# Shaping a nanobody against molybdopterin-converting factor subunit 2

A tryptophan offers its broad indole ring from a strand of the target, molybdopterin-converting factor subunit 2. The same site includes a histidine and a proline in loops, and two glutamates on helices.

The target's sequence: MSTNFGLLGAHISAEPISAPDIATAETGAVVLFDGIVRNHDSGRGVKLLTYTAHPSAQQEIERVAADVAAAFPAVRLWCAHRTGPLEIGESAFIVAAASAHRKDAFEAASTCADRVKAEVPIWKEQLHTDDTTTWVGLE

The starting nanobody (VHH): QVQLQESGGGLVQPGGSLRLSCAASGFTFSDAYMRWYRQAPGEEREFVAFINWSGGYTNYADSVKGRFTISRDNGKNTLYLQMNSLKPEDTAVYFCVAASPELPDSWGQGTQVTVSS

Folding the sequences together gives this model.
């Protein structure tokens, strides 16, 4: 009753994202994955990065994150993926996991990050410093 | 024009098998994430299985793990669902669902699977 375990939220957001404070007195082991936009990708300079989400992406991130939370019932789990154009240094994808035990928090965060990247239909468009463009799935 | 055409449904006894197919056209199939969903009468649509564009990654709803296998043939633009050890609880309309860049949310018309003795 006092500590609410499970999925706290899973979001596709056109607005800047930041990790919420998800720790409680009982869940002081917090793991944060912060996927931040870098100034290069695959050895090429990147001028602009835009994430595009398929209309189903919100439903799919919710499904995937709920499955992960169910597999880690003593973890408080939250994630969000940004869409639209991003500047260098902005967060593209965040996973936050809190647990009484650090192993569960690490495993839940890692599993959530991997599964969102593998299953949720989000693509990035990279405009390179030579003004060429590539489309890739999530890394 | 995007089209997804499911086939292979039917009536089967408990413990039986069916293989569903979904023929795709109007988009680049090999770029698309593909899923199966199902809907029983009076129920919400339920996720069944996922396969990525290459077929190298799959995942399943817990209720079907070990019994169902999703696969794809990108040379034939076709998605499959092999359903084994069927149970009455698997009775539903099964939908093929595609997602790719700039593709609208695309669902087939569904194929009926009925598991009854």
């Amino acid at each position: 009753m006092s500590t609410n375990f499970g999925l706290l939220g899973a979001h596709i957001s056109a607005e800047p994202i930041s990790a919420p404070d998800i720790a409680t007195a009982e869940t002081g082991a917090v793991v944060l994955f912060d996927g931040i936009v870098r100034n290069h990708d695959s050895g090429r300079g990147v001028k602009l990065l835009t994430y595009t989400a398929h209309p189903s992406a919100q439903q799919e991130i919710e499904r995937v994150a709920a499955d992960v939370a169910a597999a880690f019932p003593a973890v408080r789990l939250w994630c969000a993926h940004r869409t639209g154009p991003l500047e260098i240094g902005e967060s593209a994808f965040i996973v936050a996991a809190a647990s009484a035990h650090r192993k569960d928090a690490f495993e839940a965060a890692s599993t959530c990050a991997d599964r969102v990247k593998a299953e949720v239909p989000i693509w990035k468009e990279q405009l390179h410093t030579d003004d060429t463009t590539t489309w890739v799935g999530l890394e | 024009q995007v089209q997804l055409q499911e086939s292979g449904g039917g009536l089967v006894q408990p413990g039986g098998s069916l293989r569903l197919s979904c023929a795709a056209s109007g988009f680049t199939f090999s770029d698309a994430y593909m899923r199966w969903y199902r809907q029983a009468p009076g129920e919400e649509r339920e996720f069944v299985a996922f396969i990525n564009w290459s077929g190298g990654y799959t995942n399943y709803a817990d209720s079907v793990k070990g019994r169902f296998t999703i696969s794809r043939d990108n040379g034939k633009n076709t998605l499959y669902l092999q359903m084994n050890s069927l149970k009455p609880e698997d009775t539903a309309v099964y939908f093929c669902v595609a997602a790719s860049p700039e593709l609208p949310d695309s669902w087939g018309q569904g194929t009926q699977v009925t598991v009854s003795s």

All structures and outcomes described here are a model's predictions, and none comes from an experiment. Residues are numbered sequentially along each chain, not by an antibody scheme.

At the start, the binder's Tyr33, Phe50, Tyr57 and Asn59 gather around the target's Glu119, while its Arg35, Tyr37 and Phe47 meet the helix bearing Glu60 and Arg63. Its CDR3 loop lies across the target's His54, Pro121 and Trp123. Each mutant is made from, and compared with, the best design so far, called the template.

## 1. What does Pro104→Leu do in CDR3?

Predicted affinity falls sharply, and the template stays as it is. The binder's Pro104 makes a backbone hydrogen bond to the target's His54, whereas the mutant has no reliable placement on the target. Proline restricts the backbone, so it may hold this part of the loop in a useful shape.

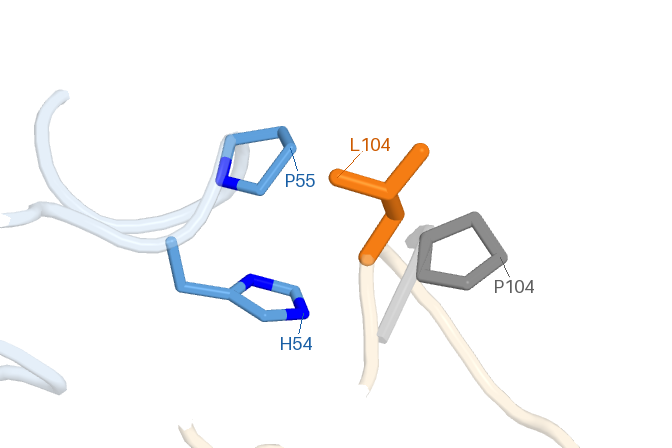
Pro104→Leu, with the old side chain in gray, the new one in orange, and the target's His54 and Pro55 in blue. Throughout, dashed lines are the polar contacts of just the one model drawn; only those that persist from model to model count as bonds in the text.

## 2. How does Tyr57→Met fare in CDR2?

The replacement brings a large fall in predicted affinity and is dropped. Tyr57 rests against the target's Ala118 and Glu119 and hydrogen-bonds to the glutamate. Methionine has neither the ring nor the hydroxyl, which may explain why no dependable complex emerges.

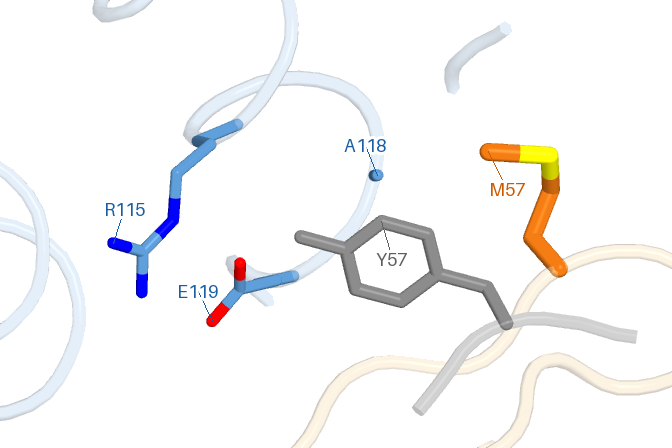
Tyr57→Met beside the target's Arg115, Ala118 and Glu119.

## 3. What follows from Tyr33→Val in CDR1?

Predicted affinity falls steeply, so tyrosine stays. Its ring lies against the target's Glu119 and Pro121. The short, branched valine probably cannot span that distance, though the mutant's position is too uncertain to show its contacts.

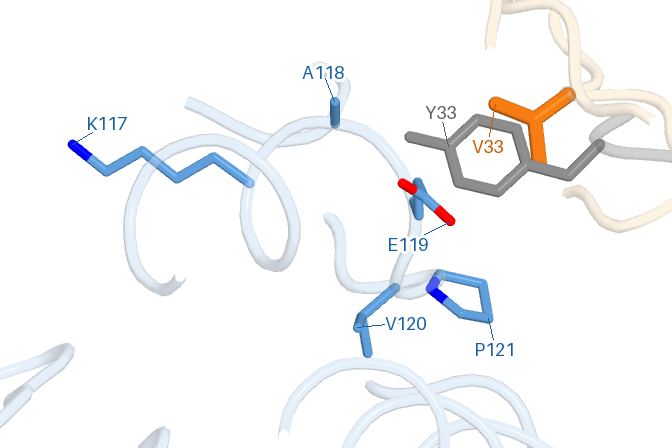
Tyr33→Val with the target's stretch from Lys117 to Pro121.

## 4. What is the effect of Phe50→Asn in CDR2?

This mutant falls far below the template in predicted affinity and is set aside. Phe50 presses on the target's Glu119, and with asparagine the binder cannot be placed convincingly. A small polar amide may leave empty the space that the ring fills.

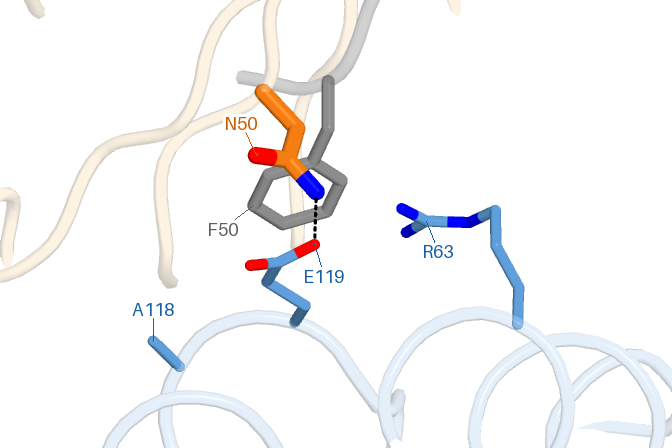
Phe50→Asn near the target's Arg63, Ala118 and Glu119.

## 5. What happens with Pro101→Arg in CDR3?

Predicted affinity rises, and the mutant becomes the template. Proline touches the target's Trp123, while arginine reaches both Trp123 and Trp135. Its flat, positively charged guanidinium group suits electron-rich indole rings, so a cation–π interaction is a plausible source of the gain.

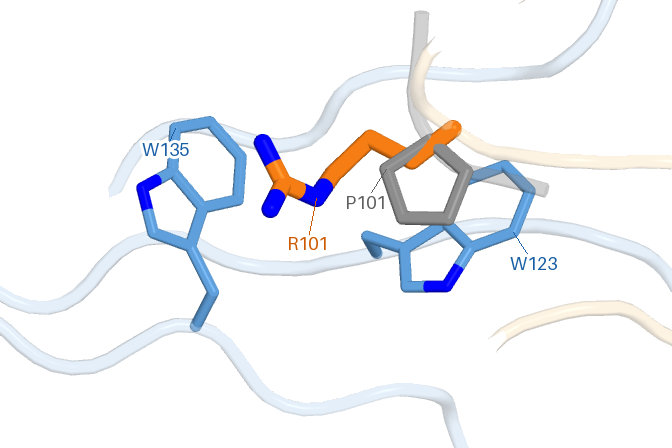
Pro101→Arg with the target's Trp123 and Trp135.

## 6. How does the design respond to Ala99→Asp in CDR3?

Its predicted affinity falls, and the replacement is not kept. In the template, Ala99 touches only the target's His54. Aspartate adds contact with Pro121 and a hydrogen bond to Ser56, and the binder's Tyr33 now meets the target's Trp123. The cost of partly burying a negative charge near the target's Glu60 may outweigh these additions.

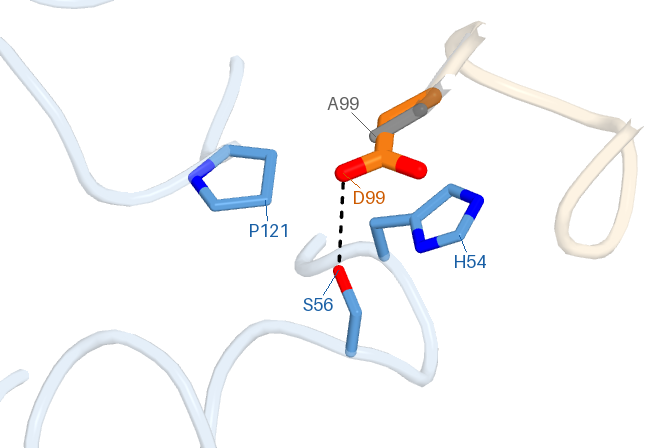
Ala99→Asp among the target's His54, Ser56 and Pro121.

## 7. What does Ala99→Gln do at the same position?

A rise in predicted affinity carries Gln99 into the template alongside Arg101. Glutamine keeps alanine's contact with the target's His54, adds Pro121, and hydrogen-bonds to both Ser56 and Glu60. A neutral amide can donate a hydrogen bond to a carboxylate that would repel aspartate, which may be the difference.

The wider interface shifts too, and could contribute. The binder's Asp31 gains packing and a backbone hydrogen bond with the target's Trp123, and its Tyr33 bonds to the target's backbone at Ile122. Along the target's helix, Glu60 loses packing from Arg35 and a hydrogen bond from Tyr37, and Arg63 parts from the binder's Phe47.

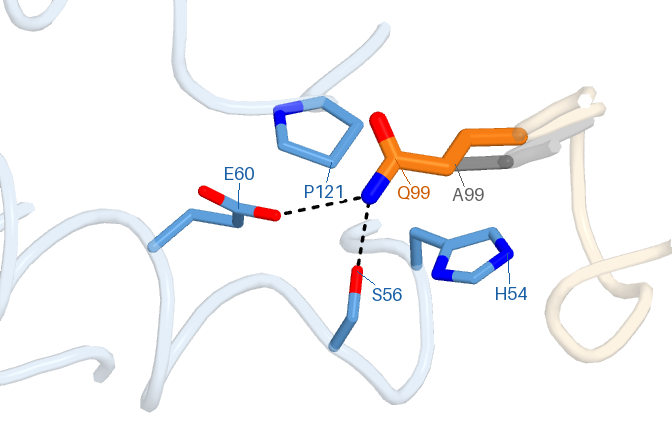
Ala99→Gln among the target's His54, Ser56, Glu60 and Pro121.

## 8. How does Pro104→Leu fare on this template?

Predicted affinity falls, and proline remains. By now Pro104 only grazes the target's His54 and Pro55. Leucine settles against Pro55, but the binder's Gln99 loses its hydrogen bond to the target's Glu60. As in the first mutant, proline may matter more for the shape of CDR3 than for what it touches.

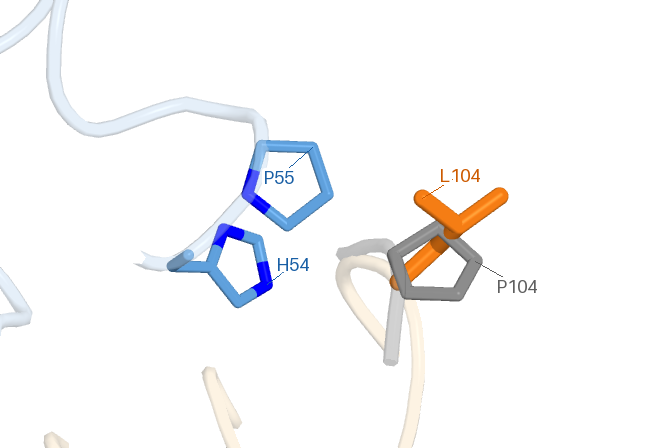
Pro104→Leu next to the target's His54 and Pro55.

## 9. What comes of Arg101→Met in CDR3?

The result is a large fall in predicted affinity, leaving the template unchanged. Like arginine, methionine lies against the target's Trp123 and Trp135, although the binder's Asp31 loses its packing against Trp123. Reaching both rings is apparently not enough, and the missing positive charge may matter.

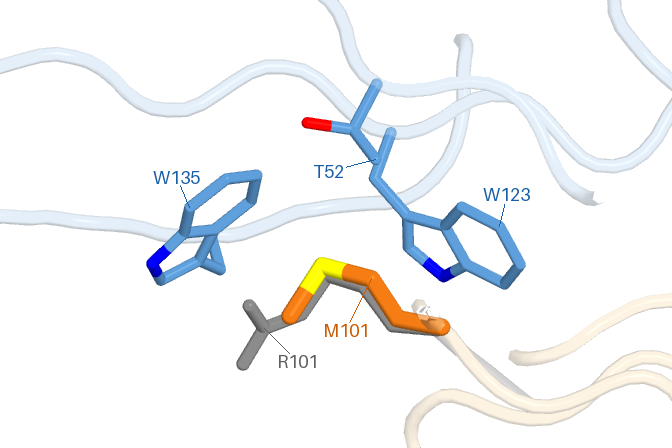
Arg101→Met with the target's Thr52, Trp123 and Trp135.

## 10. Where does Tyr57→Leu in CDR2 lead?

Predicted affinity falls a long way, and the mutant is discarded. Tyrosine covers the target's Ala118 and hydrogen-bonds to Glu119, while the leucine design yields no trustworthy arrangement. Together with methionine, this suggests that hydrophobic bulk alone is a poor substitute here.

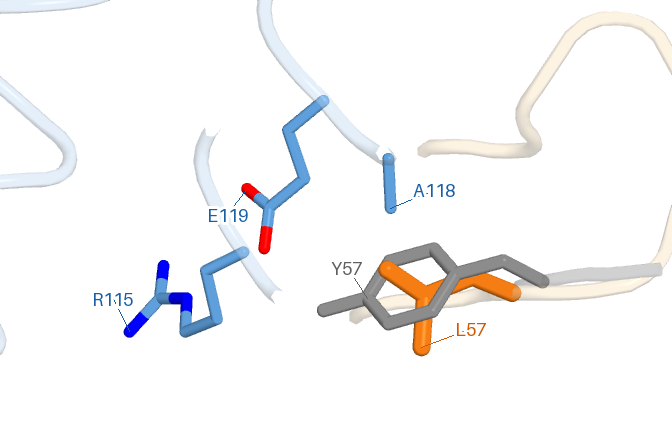
Tyr57→Leu facing the target's Arg115, Ala118 and Glu119.

## 11. And what about Tyr57→Ser?

Serine makes predicted affinity fall sharply, so Tyr57 is retained. It just brushes the target's Ala118 and loses tyrosine's packing and hydrogen bond with Glu119. The binder's Asp31 also stops packing against the target's Trp123. A hydroxyl seems useful here only when a long side chain carries it to the glutamate.

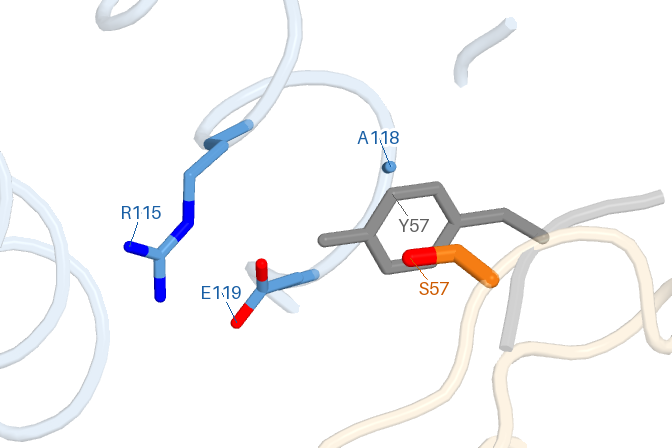
Tyr57→Ser alongside the target's Arg115, Ala118 and Glu119.

## 12. What does Arg101→Ile change in CDR3?

Predicted affinity falls heavily, and the template keeps arginine. Isoleucine still touches the target's Trp123 and Trp135, but the binder loses Asp31's packing against Trp123 and Gln99's bond to Glu60. New contacts from the binder's Arg35 to the target's Glu60 and Glu119, and from its Asn59 to Glu119, do not compensate. An uncharged, branched side chain may suit the rings less well and seat the loop differently.

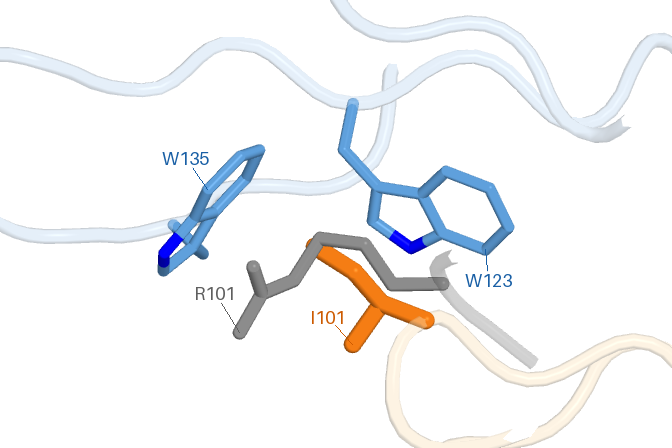
Arg101→Ile beside the target's Trp123 and Trp135.

## 13. How does Trp53→Arg play out in CDR2?

With this replacement predicted affinity falls steeply, and it is not carried forward. Trp53 lies over the target's Val136 and Gly137 and hydrogen-bonds to the backbone of Leu138. Arginine turns instead to the target's Glu139, making a salt bridge and a backbone hydrogen bond.

Elsewhere the binder's Asn52 and Arg35 gain contacts, while its Asp31 loses packing against the target's Trp123 and its Tyr33 loses the bond to Ile122. A salt bridge at the target's chain end, probably exposed to water, may be worth less than a broad ring on the strand.

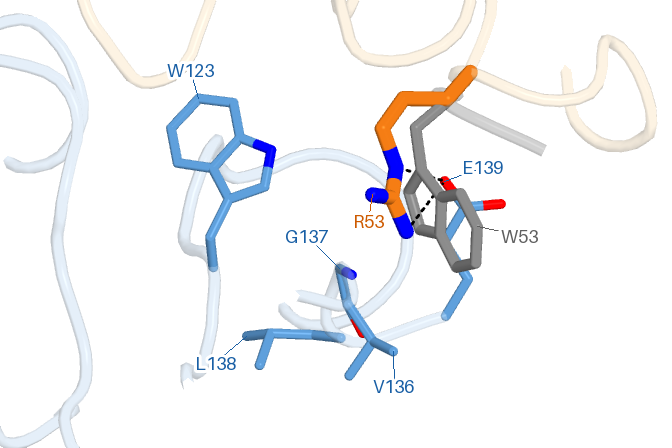
Trp53→Arg with the target's Trp123 and its stretch from Val136 to Glu139.

## 14. What results from Phe50→Trp in CDR2?

There is a large fall in predicted affinity, and phenylalanine stays. In the template it fits against the target's Ala118 and Glu119, but the mutant has no credible bound position. Since both the smaller asparagine and the larger tryptophan fare badly, the space may call for a nonpolar ring of about phenylalanine's size.

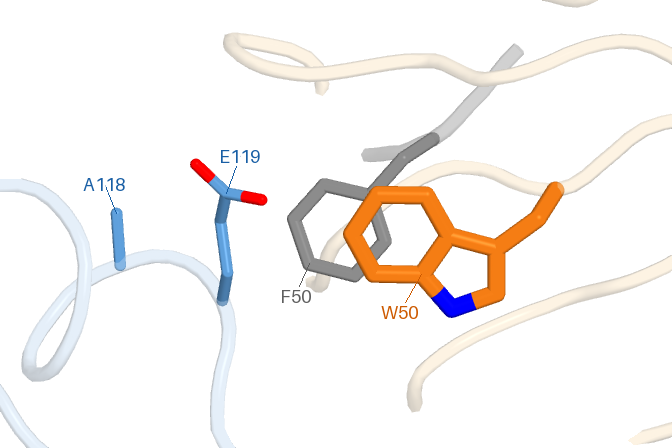
Phe50→Trp near the target's Ala118 and Glu119.

## 15. What happens when Arg101→Pro restores the starting residue?

Predicted affinity falls far, so Arg101 remains. In this setting proline touches both of the target's tryptophans, as arginine does, and the binder's Asp105 gains hydrogen bonds to the target's His54. However, the binder loses Asp31's packing against Trp123 and Gln99's bond to Glu60. With methionine and isoleucine, this points to arginine's charge or shape as the advantage, beyond simple contact with Trp135.

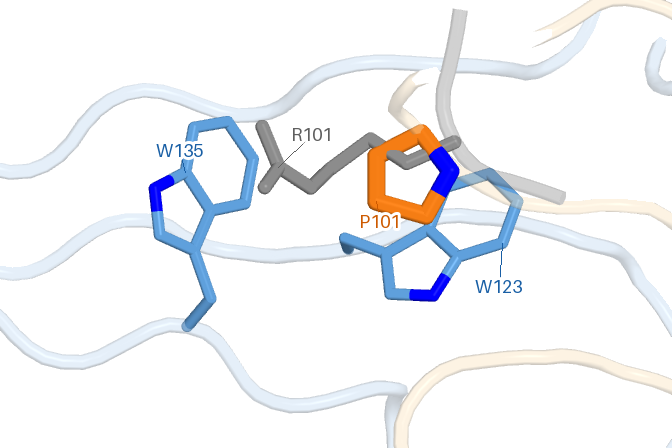
Arg101→Pro next to the target's Trp123 and Trp135.

## 16. How does Gln99→Arg fare in CDR3?

The mutant's predicted affinity falls, and glutamine is kept. Arginine preserves the contact with the target's His54 and the hydrogen bond to Ser56, and forms a salt bridge with Glu60, but no longer touches Pro121. Charges of both signs have now lost out here, which suggests that a neutral side chain is easier to accommodate.

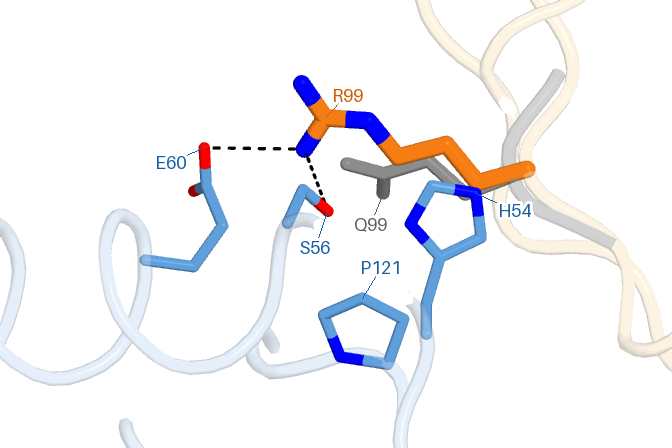
Gln99→Arg among the target's His54, Ser56, Glu60 and Pro121.

## 17. What is the effect of Arg35→Lys in CDR1?

Predicted affinity rises, and Lys35 joins the template. Both side chains form a salt bridge with the target's Glu60, and both sit near the like charge of its Arg63. Lysine's charged group is more compact, but the contacts themselves do not explain the gain.

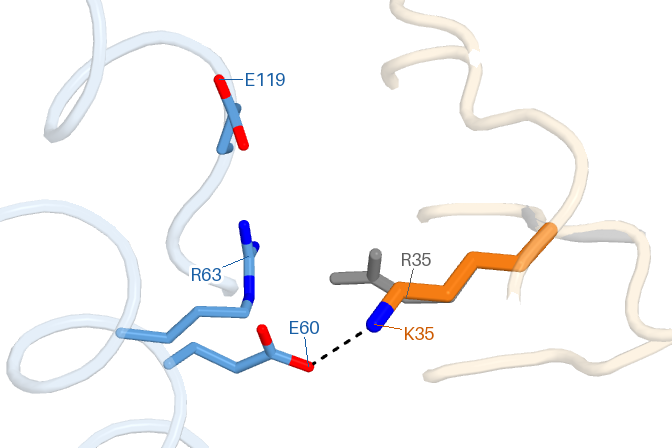
Arg35→Lys with the target's Glu60, Arg63 and Glu119.

## Which design comes out best?

The best design combines Arg35→Lys, Ala99→Gln and Pro101→Arg. Its predicted affinity is far above that of the starting nanobody, and its interface is modelled with confidence.

Its sequence: QVQLQESGGGLVQPGGSLRLSCAASGFTFSDAYMKWYRQAPGEEREFVAFINWSGGYTNYADSVKGRFTISRDNGKNTLYLQMNSLKPEDTAVYFCVAQSRELPDSWGQGTQVTVSS

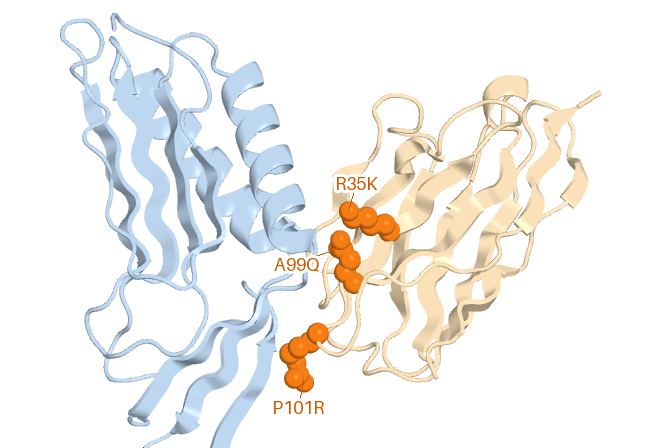
The whole final complex, with the target in pale blue, the binder in pale orange, and the changed side chains Lys35, Gln99 and Arg101 as orange spheres.

## What does this target want from a binder?

The predictions favor aromatic side chains against the target's stretch from Ala118 to Trp123: tyrosine at binder position 33, phenylalanine at 50, and tyrosine at 57 with its hydrogen bond to Glu119. They also prefer tryptophan to arginine at 53, where the ring covers the target's Val136 and Gly137.

Around these rings, they favor arginine at binder position 101 against the target's Trp123 and Trp135, a neutral glutamine at 99 bonding to Ser56 and Glu60, and lysine at 35 pairing with Glu60. Proline is preferred to leucine at 104, perhaps for the shape it gives the loop.

The replacements to avoid, as modelled, are those that strip out these aromatic rings, enlarge Phe50, put a charge at 99 or leave a merely hydrophobic residue at 101. An added contact or salt bridge is no guarantee of higher predicted affinity, so each is best judged together with what the rest of the interface gives up.